# Mutations at the interface between a nanobody and RelE

The target is the addiction module toxin RelE, from Bacteria candidate phyla.

Target sequence: MTISYTKNFIKQSKKLDSKQRAKLISRIELYSDKPVSPLLRDHALKGKYKNYRSIDISGDMRALYLLSKNEAIFDIVGTHSQLYG

Starting nanobody, numbered sequentially along the chain: QVQLVETGGGLVQPGGSLRLSCAASGFIFSNYSMGWARQVPGKGLEWVSRISVIGFIDYQDSVKGRFTISRDNAKSTVYLQMNSLKPEDTAVYYCAKTVGSTVESALLWGQGTQVTVSS

The predicted pose of the binder on its target:
Amino acid sequence: MTISYTKNFIKQSKKLDSKQRAKLISRIELYSDKPVSPLLRDHALKGKYKNYRSIDISGDMRALYLLSKNEAIFDIVGTHSQLYG
Amino acid sequence: QVQLVETGGGLVQPGGSLRLSCAASGFIFSNYSMGWARQVPGKGLEWVSRISVIGFIDYQDSVKGRFTISRDNAKSTVYLQMNSLKPEDTAVYYCAKTVGSTVESALLWGQGTQVTVSS
Repeated sequence: MTISYTKNFIKQSKKLDSKQRAKLISRIELYSDKPVSPLLRDHALKGKYKNYRSIDISGDMRALYLLSKNEAIFDIVGTHSQLYG
Repeated sequence: QVQLVETGGGLVQPGGSLRLSCAASGFIFSNYSMGWARQVPGKGLEWVSRISVIGFIDYQDSVKGRFTISRDNAKSTVYLQMNSLKPEDTAVYYCAKTVGSTVESALLWGQGTQVTVSS
């Protein structure tokens, strides 16, 4: 399965501090290797982010992605207040 | 088969430059962070530089400003441009596929390429 990143995801990743960015990279790497890991708490979202799936990064920070048959496209990263606020 | 093949090593004088290449095959290259580590004679294996799945780059302090890592996902290749080389850069350089920040987290290593910096 191919993993890719939108321009928006890259832009939002650049706004993270170095510790948050290291954790983000670590969780994407974990998704690459073991996408079913319980640490990721991978799940579908409803409402505002209908059609997105979410994985946990740290604290209330999440990475949101679109899943198709052969591709996971990471589009959004942020805390709860950044996603819903 | 899954493999990493390093090229570009050699003998160079202090102040010189070399470009290392690492060709990957047998896996989805763009899904993994890639890096370079080196085995300095008489010392353990140490990381030199990493380039993450999302394009963020780290360098060992001793090579910052002299070495540049890059990747070409279309060619499944990672590069290390080494400028202003010093005798202390003499080592076997290894390419790595990795899921972490330490040499112990590497999933796959190449066979290495020798870099010798000497008068």

The effects on binding described here, like the structures, are model predictions and may depart from what an experiment would find.

## The CDR1 and CDR3 contacts

The first nanobody mutant, Asn31Asp in CDR1, is disfavored by the calculation relative to the starting design. Asn31 hydrogen-bonds to the backbone of target Met1 and Ile3, and through its own backbone to target Ser32, whereas the mutant has no reliable binding geometry. Aspartate keeps the size of asparagine but cannot donate a side-chain hydrogen bond, which this stretch of target backbone probably requires.

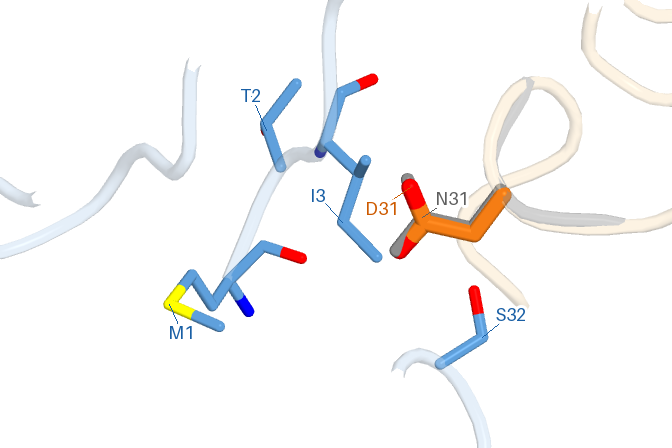
Asn31Asp is overlaid on the parent pose near target Met1, Ile3 and Ser32, with the old side chain gray, the new one orange and target residues blue. Throughout, dashed lines are the polar contacts of just the one model drawn; the text follows the consensus of the predictions, so the two can differ.

Gly100Lys in CDR3 also scores below the parent sequence. The glycine backbone hydrogen-bonds to target Glu29, and although lysine offers a complementary charge, the mutant cannot be placed with confidence. A backbone this close to the target may leave little room for a long side chain.

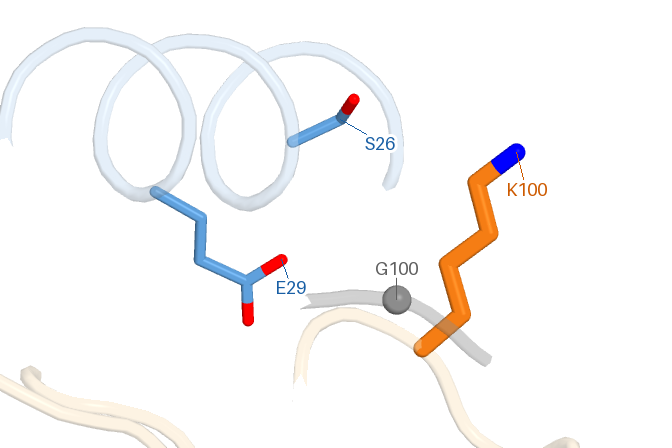
Gly100Lys is overlaid on the parent pose beside target Ser26 and Glu29.

Ser30Arg in CDR1 is predicted to be neutral and is not kept. Serine makes no persistent contact, while arginine reaches target Thr2, a contact that apparently adds little.

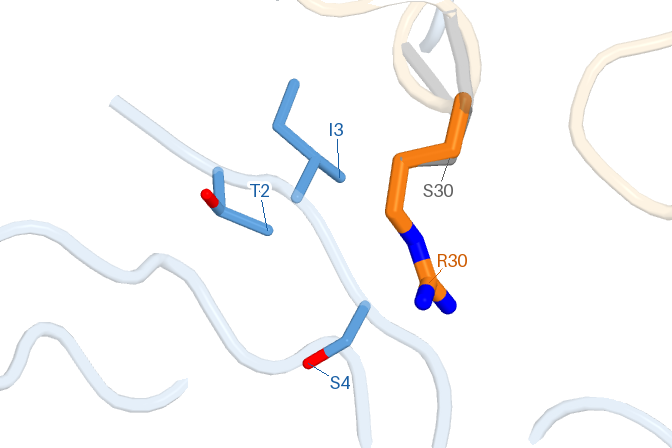
Ser30Arg is shown with target Thr2, Ile3 and Ser4.

In CDR3, Val99Tyr scores about level with the parent sequence, so valine stays. Valine rests against target Glu29, and the larger ring extends this contact to target Leu30 without evident benefit.

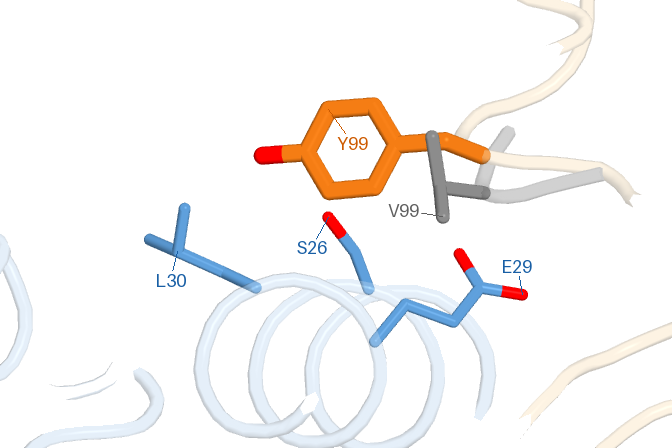
Val99Tyr is shown with target Ser26, Glu29 and Leu30.

The calculation is likewise indifferent to Val99Ala, and the parent sequence is retained. Alanine only grazes target Glu29. Since both enlarging and trimming the side chain are tolerated, packing at binder position 99 seems to contribute little.

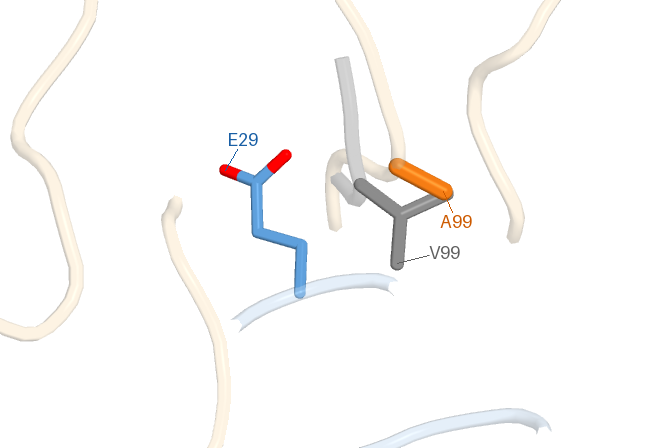
Val99Ala is shown beside target Glu29.

## The hydrophobic patch and the adjoining helix surface

Ile54Leu in CDR2 is predicted to stabilize the complex, and this mutant becomes the parent sequence. Isoleucine contacts target Tyr5, Ile10 and Ile25. Leucine keeps the first two and exchanges Ile25 for target Phe9, Leu24 and Ile28, while binder Tyr32 comes to rest on target Ser32. The isomers are similarly hydrophobic, so shape is the likely cause: moving the branch one carbon farther from the backbone may let the side chain settle better between the target's strand and helices.

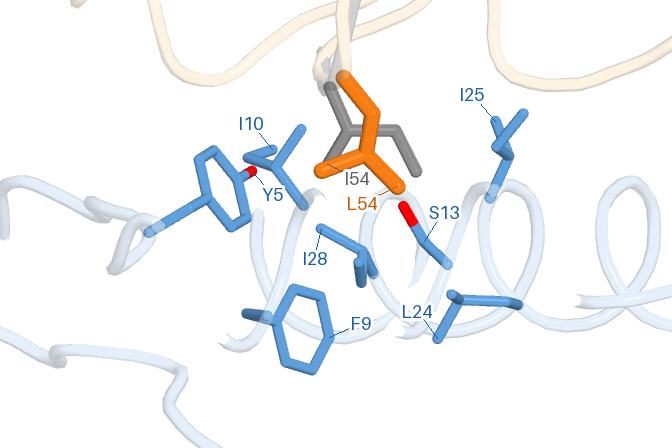
Ile54Leu is shown among target Tyr5, Phe9, Ile10, Leu24, Ile25 and Ile28.

On this background, Ser33Arg in CDR1 is strongly disfavored by the calculation. Serine hydrogen-bonds to target Glu29, but with arginine no dependable pose emerges. A site within reach of a short hydroxyl may be too confined for arginine, despite its favorable charge.

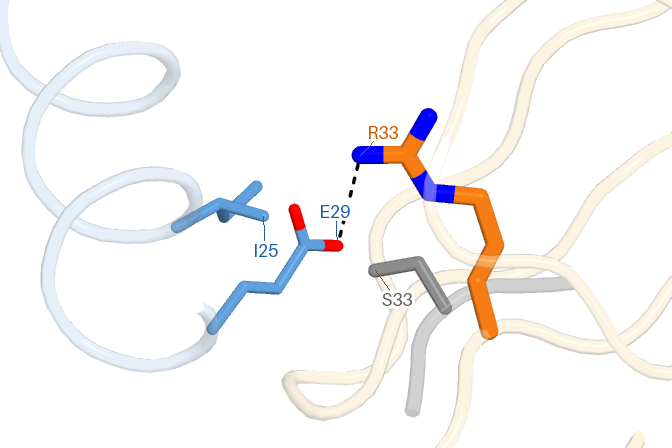
Ser33Arg is shown with target Ile25 and Glu29.

The neighboring mutation Tyr32Gln is inferior by the score. The tyrosine ring lies against target Ser32, which glutamine scarcely reaches, and the backbone hydrogen bond from binder Asn31 to that serine also disappears. The flat ring may support this part of CDR1 better than a flexible amide does.

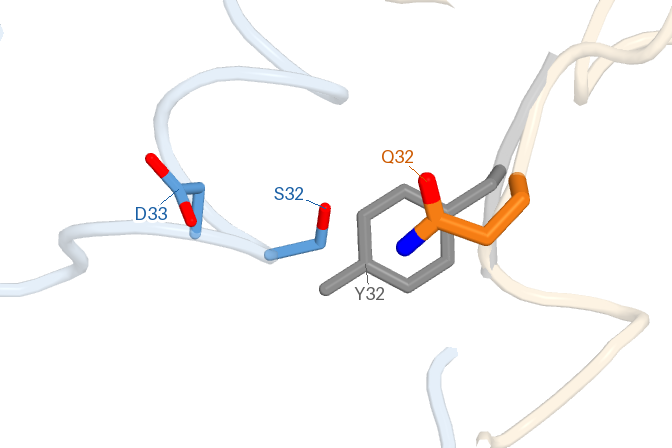
Tyr32Gln is shown with target Ser32 and Asp33.

## The surroundings of target Glu29

Ser52Ala in CDR2 scores far above the parent sequence and is carried forward together with Leu54. Serine sits against target Ile25, whereas alanine only brushes target Ile25 and Glu29, so its own contacts do not explain the gain.

The more telling changes are nearby. Binder Arg50 forms a salt bridge with target Glu29, binder Ser33 packs against the same glutamate, and binder Val53 meets target Ile25. In exchange, the nanobody gives up the Asn31 backbone hydrogen bond to target Ser32, the Val53 contact with target Tyr5 and the Leu54 contact with target Ile28. Removing the hydroxyl plausibly spares a polar group a hydrophobic neighbor and lets the loops reseat around Glu29.

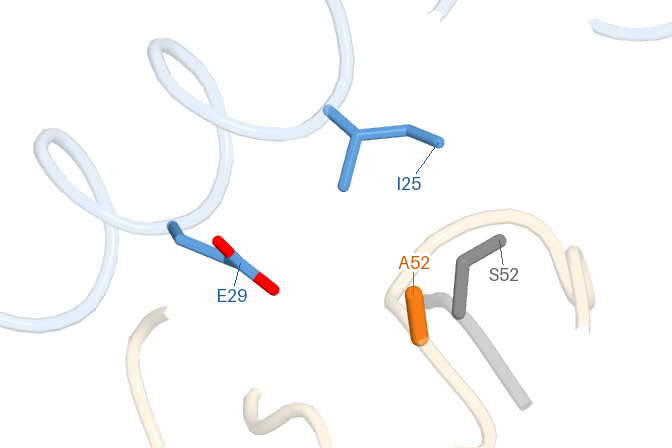
Ser52Ala is shown with target Ile25 and Glu29.

Ser33Arg, now made in the Ala52 background, is predicted to be strongly deleterious. Arginine replaces the serine hydrogen bond with a salt bridge to target Glu29, but binder Arg50 loses its own. Binder Val53 also parts from target Ile28, and Leu54 from target Phe9, although the Asn31 backbone bond to target Ser32 returns. The new arginine appears to displace an existing partner and disturb the hydrophobic packing, consistent with a preference for a small residue in both backgrounds.

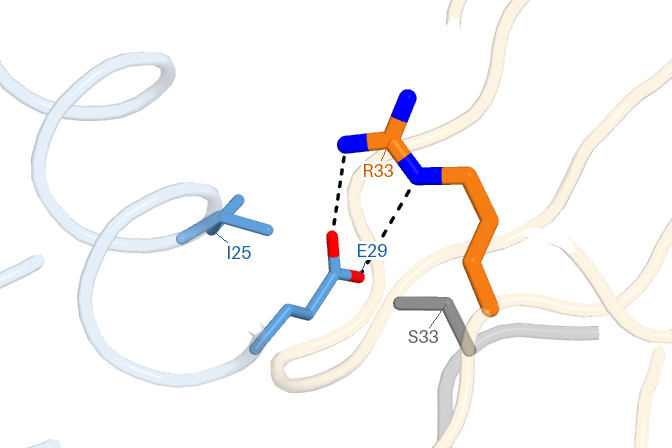
Ser33Arg in the Ala52 background is shown with target Ile25 and Glu29.

The CDR2 mutant Arg50Gly falls far below the parent sequence in score. Glycine removes the side chain that pairs with target Glu29, and the binding geometry becomes uncertain. This suggests that the salt bridge matters, though added backbone flexibility could contribute.

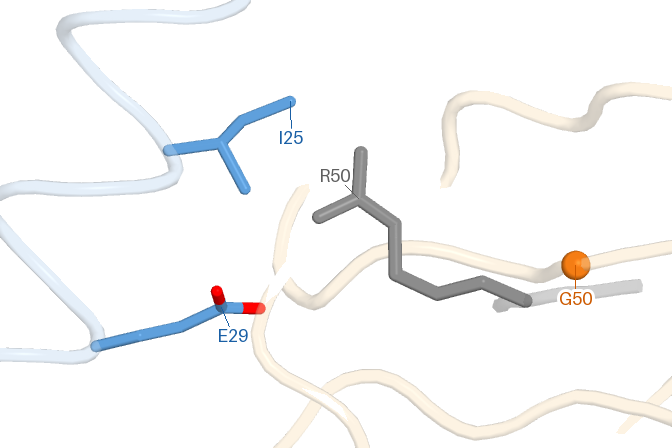
Arg50Gly is shown with target Ile25 and Glu29.

## The CDR2 tip and the flanking loops

Val53Tyr is predicted to destabilize the complex severely. Valine fits against Ile25, Ile28 and Glu29 on the target helix, while the mutant finds no well-defined pose. Unlike binder position 99, this site probably lacks space for an aromatic ring.

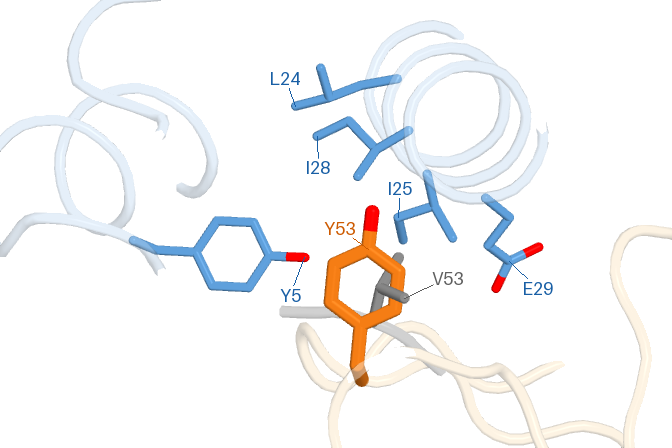
Val53Tyr is shown among target Tyr5, Leu24, Ile25, Ile28 and Glu29.

The reversion Leu54Ile is markedly inferior by the score. In the current parent sequence, leucine contacts target Tyr5, Phe9 and Leu24. Isoleucine trades Phe9 for target Ile10 and Ile25, and binder Val53 loses its hold on target Ile25 and Glu29. Closer packing of binder Ala52 on target Ile25 and a restored Asn31 backbone bond to target Ser32 do not compensate. The preference for leucine thus holds with either serine or alanine at position 52.

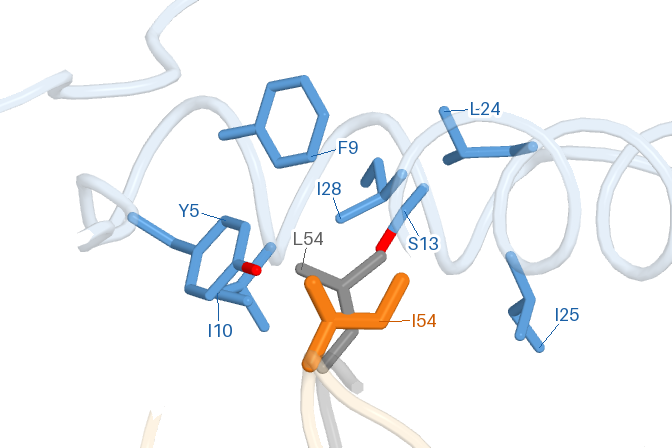
Leu54Ile is shown among target Tyr5, Phe9, Ile10, Leu24 and Ile25.

In CDR1, the calculation heavily disfavors Asn31Phe. Phenylalanine cannot reproduce the amide's hydrogen bonds to the backbone of target Met1 and Ile3, and the mutant's placement is unreliable. Together with the aspartate result, this points to a need for a compact hydrogen-bond donor.

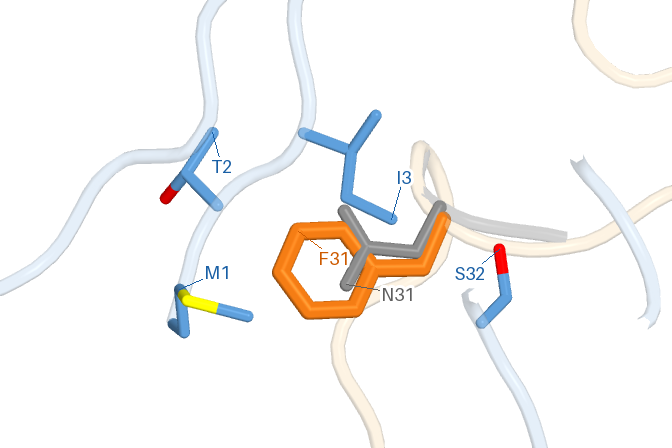
Asn31Phe is shown with target Met1, Thr2, Ile3 and Ser32.

Gly100Leu in CDR3 is predicted to be highly deleterious. The parent sequence has a backbone hydrogen bond from this position to target Glu29, whereas the mutant yields no trustworthy complex. Because both charged and hydrophobic replacements are disfavored, the likely constraint is space or a backbone conformation accessible to glycine.

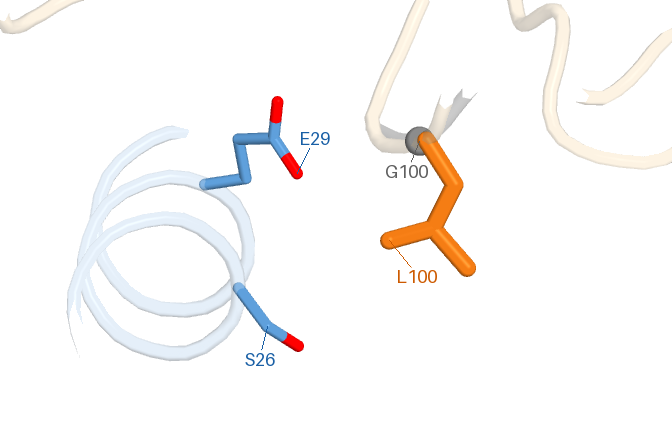
Gly100Leu is overlaid on the parent pose beside target Ser26 and Glu29.

With Leu54Tyr in CDR2, the nanobody scores far below the parent sequence. Tyrosine retains target Tyr5, Phe9 and Leu24 and adds target Ser13, Ile25 and Ile28, but binder Val53 loses target Ile25 and binder Phe56 loses target Ser13. The ring seems to gain contacts at its neighbors' expense. Touching Phe9 is therefore not sufficient, and leucine's advantage over both isoleucine and tyrosine probably lies in its overall fit.

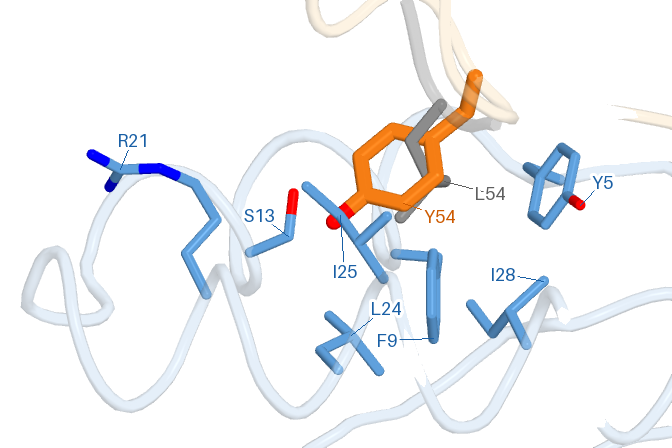
Leu54Tyr is shown among target Tyr5, Phe9, Ser13, Leu24, Ile25 and Ile28.

## The interface as a whole

The best design combines Ser52Ala and Ile54Leu. It scores far above the starting nanobody, and its interface is predicted with confidence.

Final sequence: QVQLVETGGGLVQPGGSLRLSCAASGFIFSNYSMGWARQVPGKGLEWVSRIAVLGFIDYQDSVKGRFTISRDNAKSTVYLQMNSLKPEDTAVYYCAKTVGSTVESALLWGQGTQVTVSS

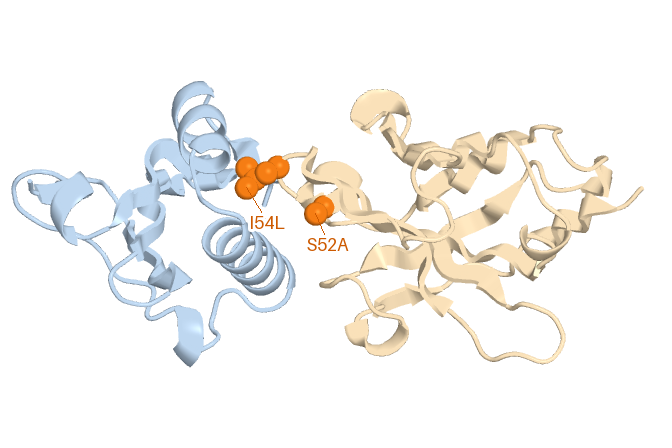
The final complex is shown with the target pale blue, the nanobody pale orange, and the Ala52 and Leu54 side chains as orange spheres.

The predictions favor a binder that surrounds target Glu29 with complementary groups: a positive charge from Arg50, a small hydroxyl from Ser33 and the backbone of Gly100. Alanine is preferred to serine at nearby position 52. On the target's hydrophobic patch they favor closely fitted nonpolar side chains, with binder Leu54 against target Tyr5, Phe9 and Leu24, and a compact Val53 against target Ile25 and Ile28. Binder Phe56, which is not varied, covers target Ser13, Arg21 and Ile25. In CDR1, the preferred residues are an amide at position 31 for the target's N-terminal backbone and a tyrosine at position 32 for target Ser32.

Binder positions 30 and 99 tolerate the mutations examined but gain nothing from them. The predictions argue against long or bulky side chains at 33, 53 and 100, isoleucine or tyrosine at 54, and removal of the Asn31 amide, the Tyr32 ring or the Arg50 side chain. An added contact or complementary charge is not expected to help when it displaces a neighbor that already fits.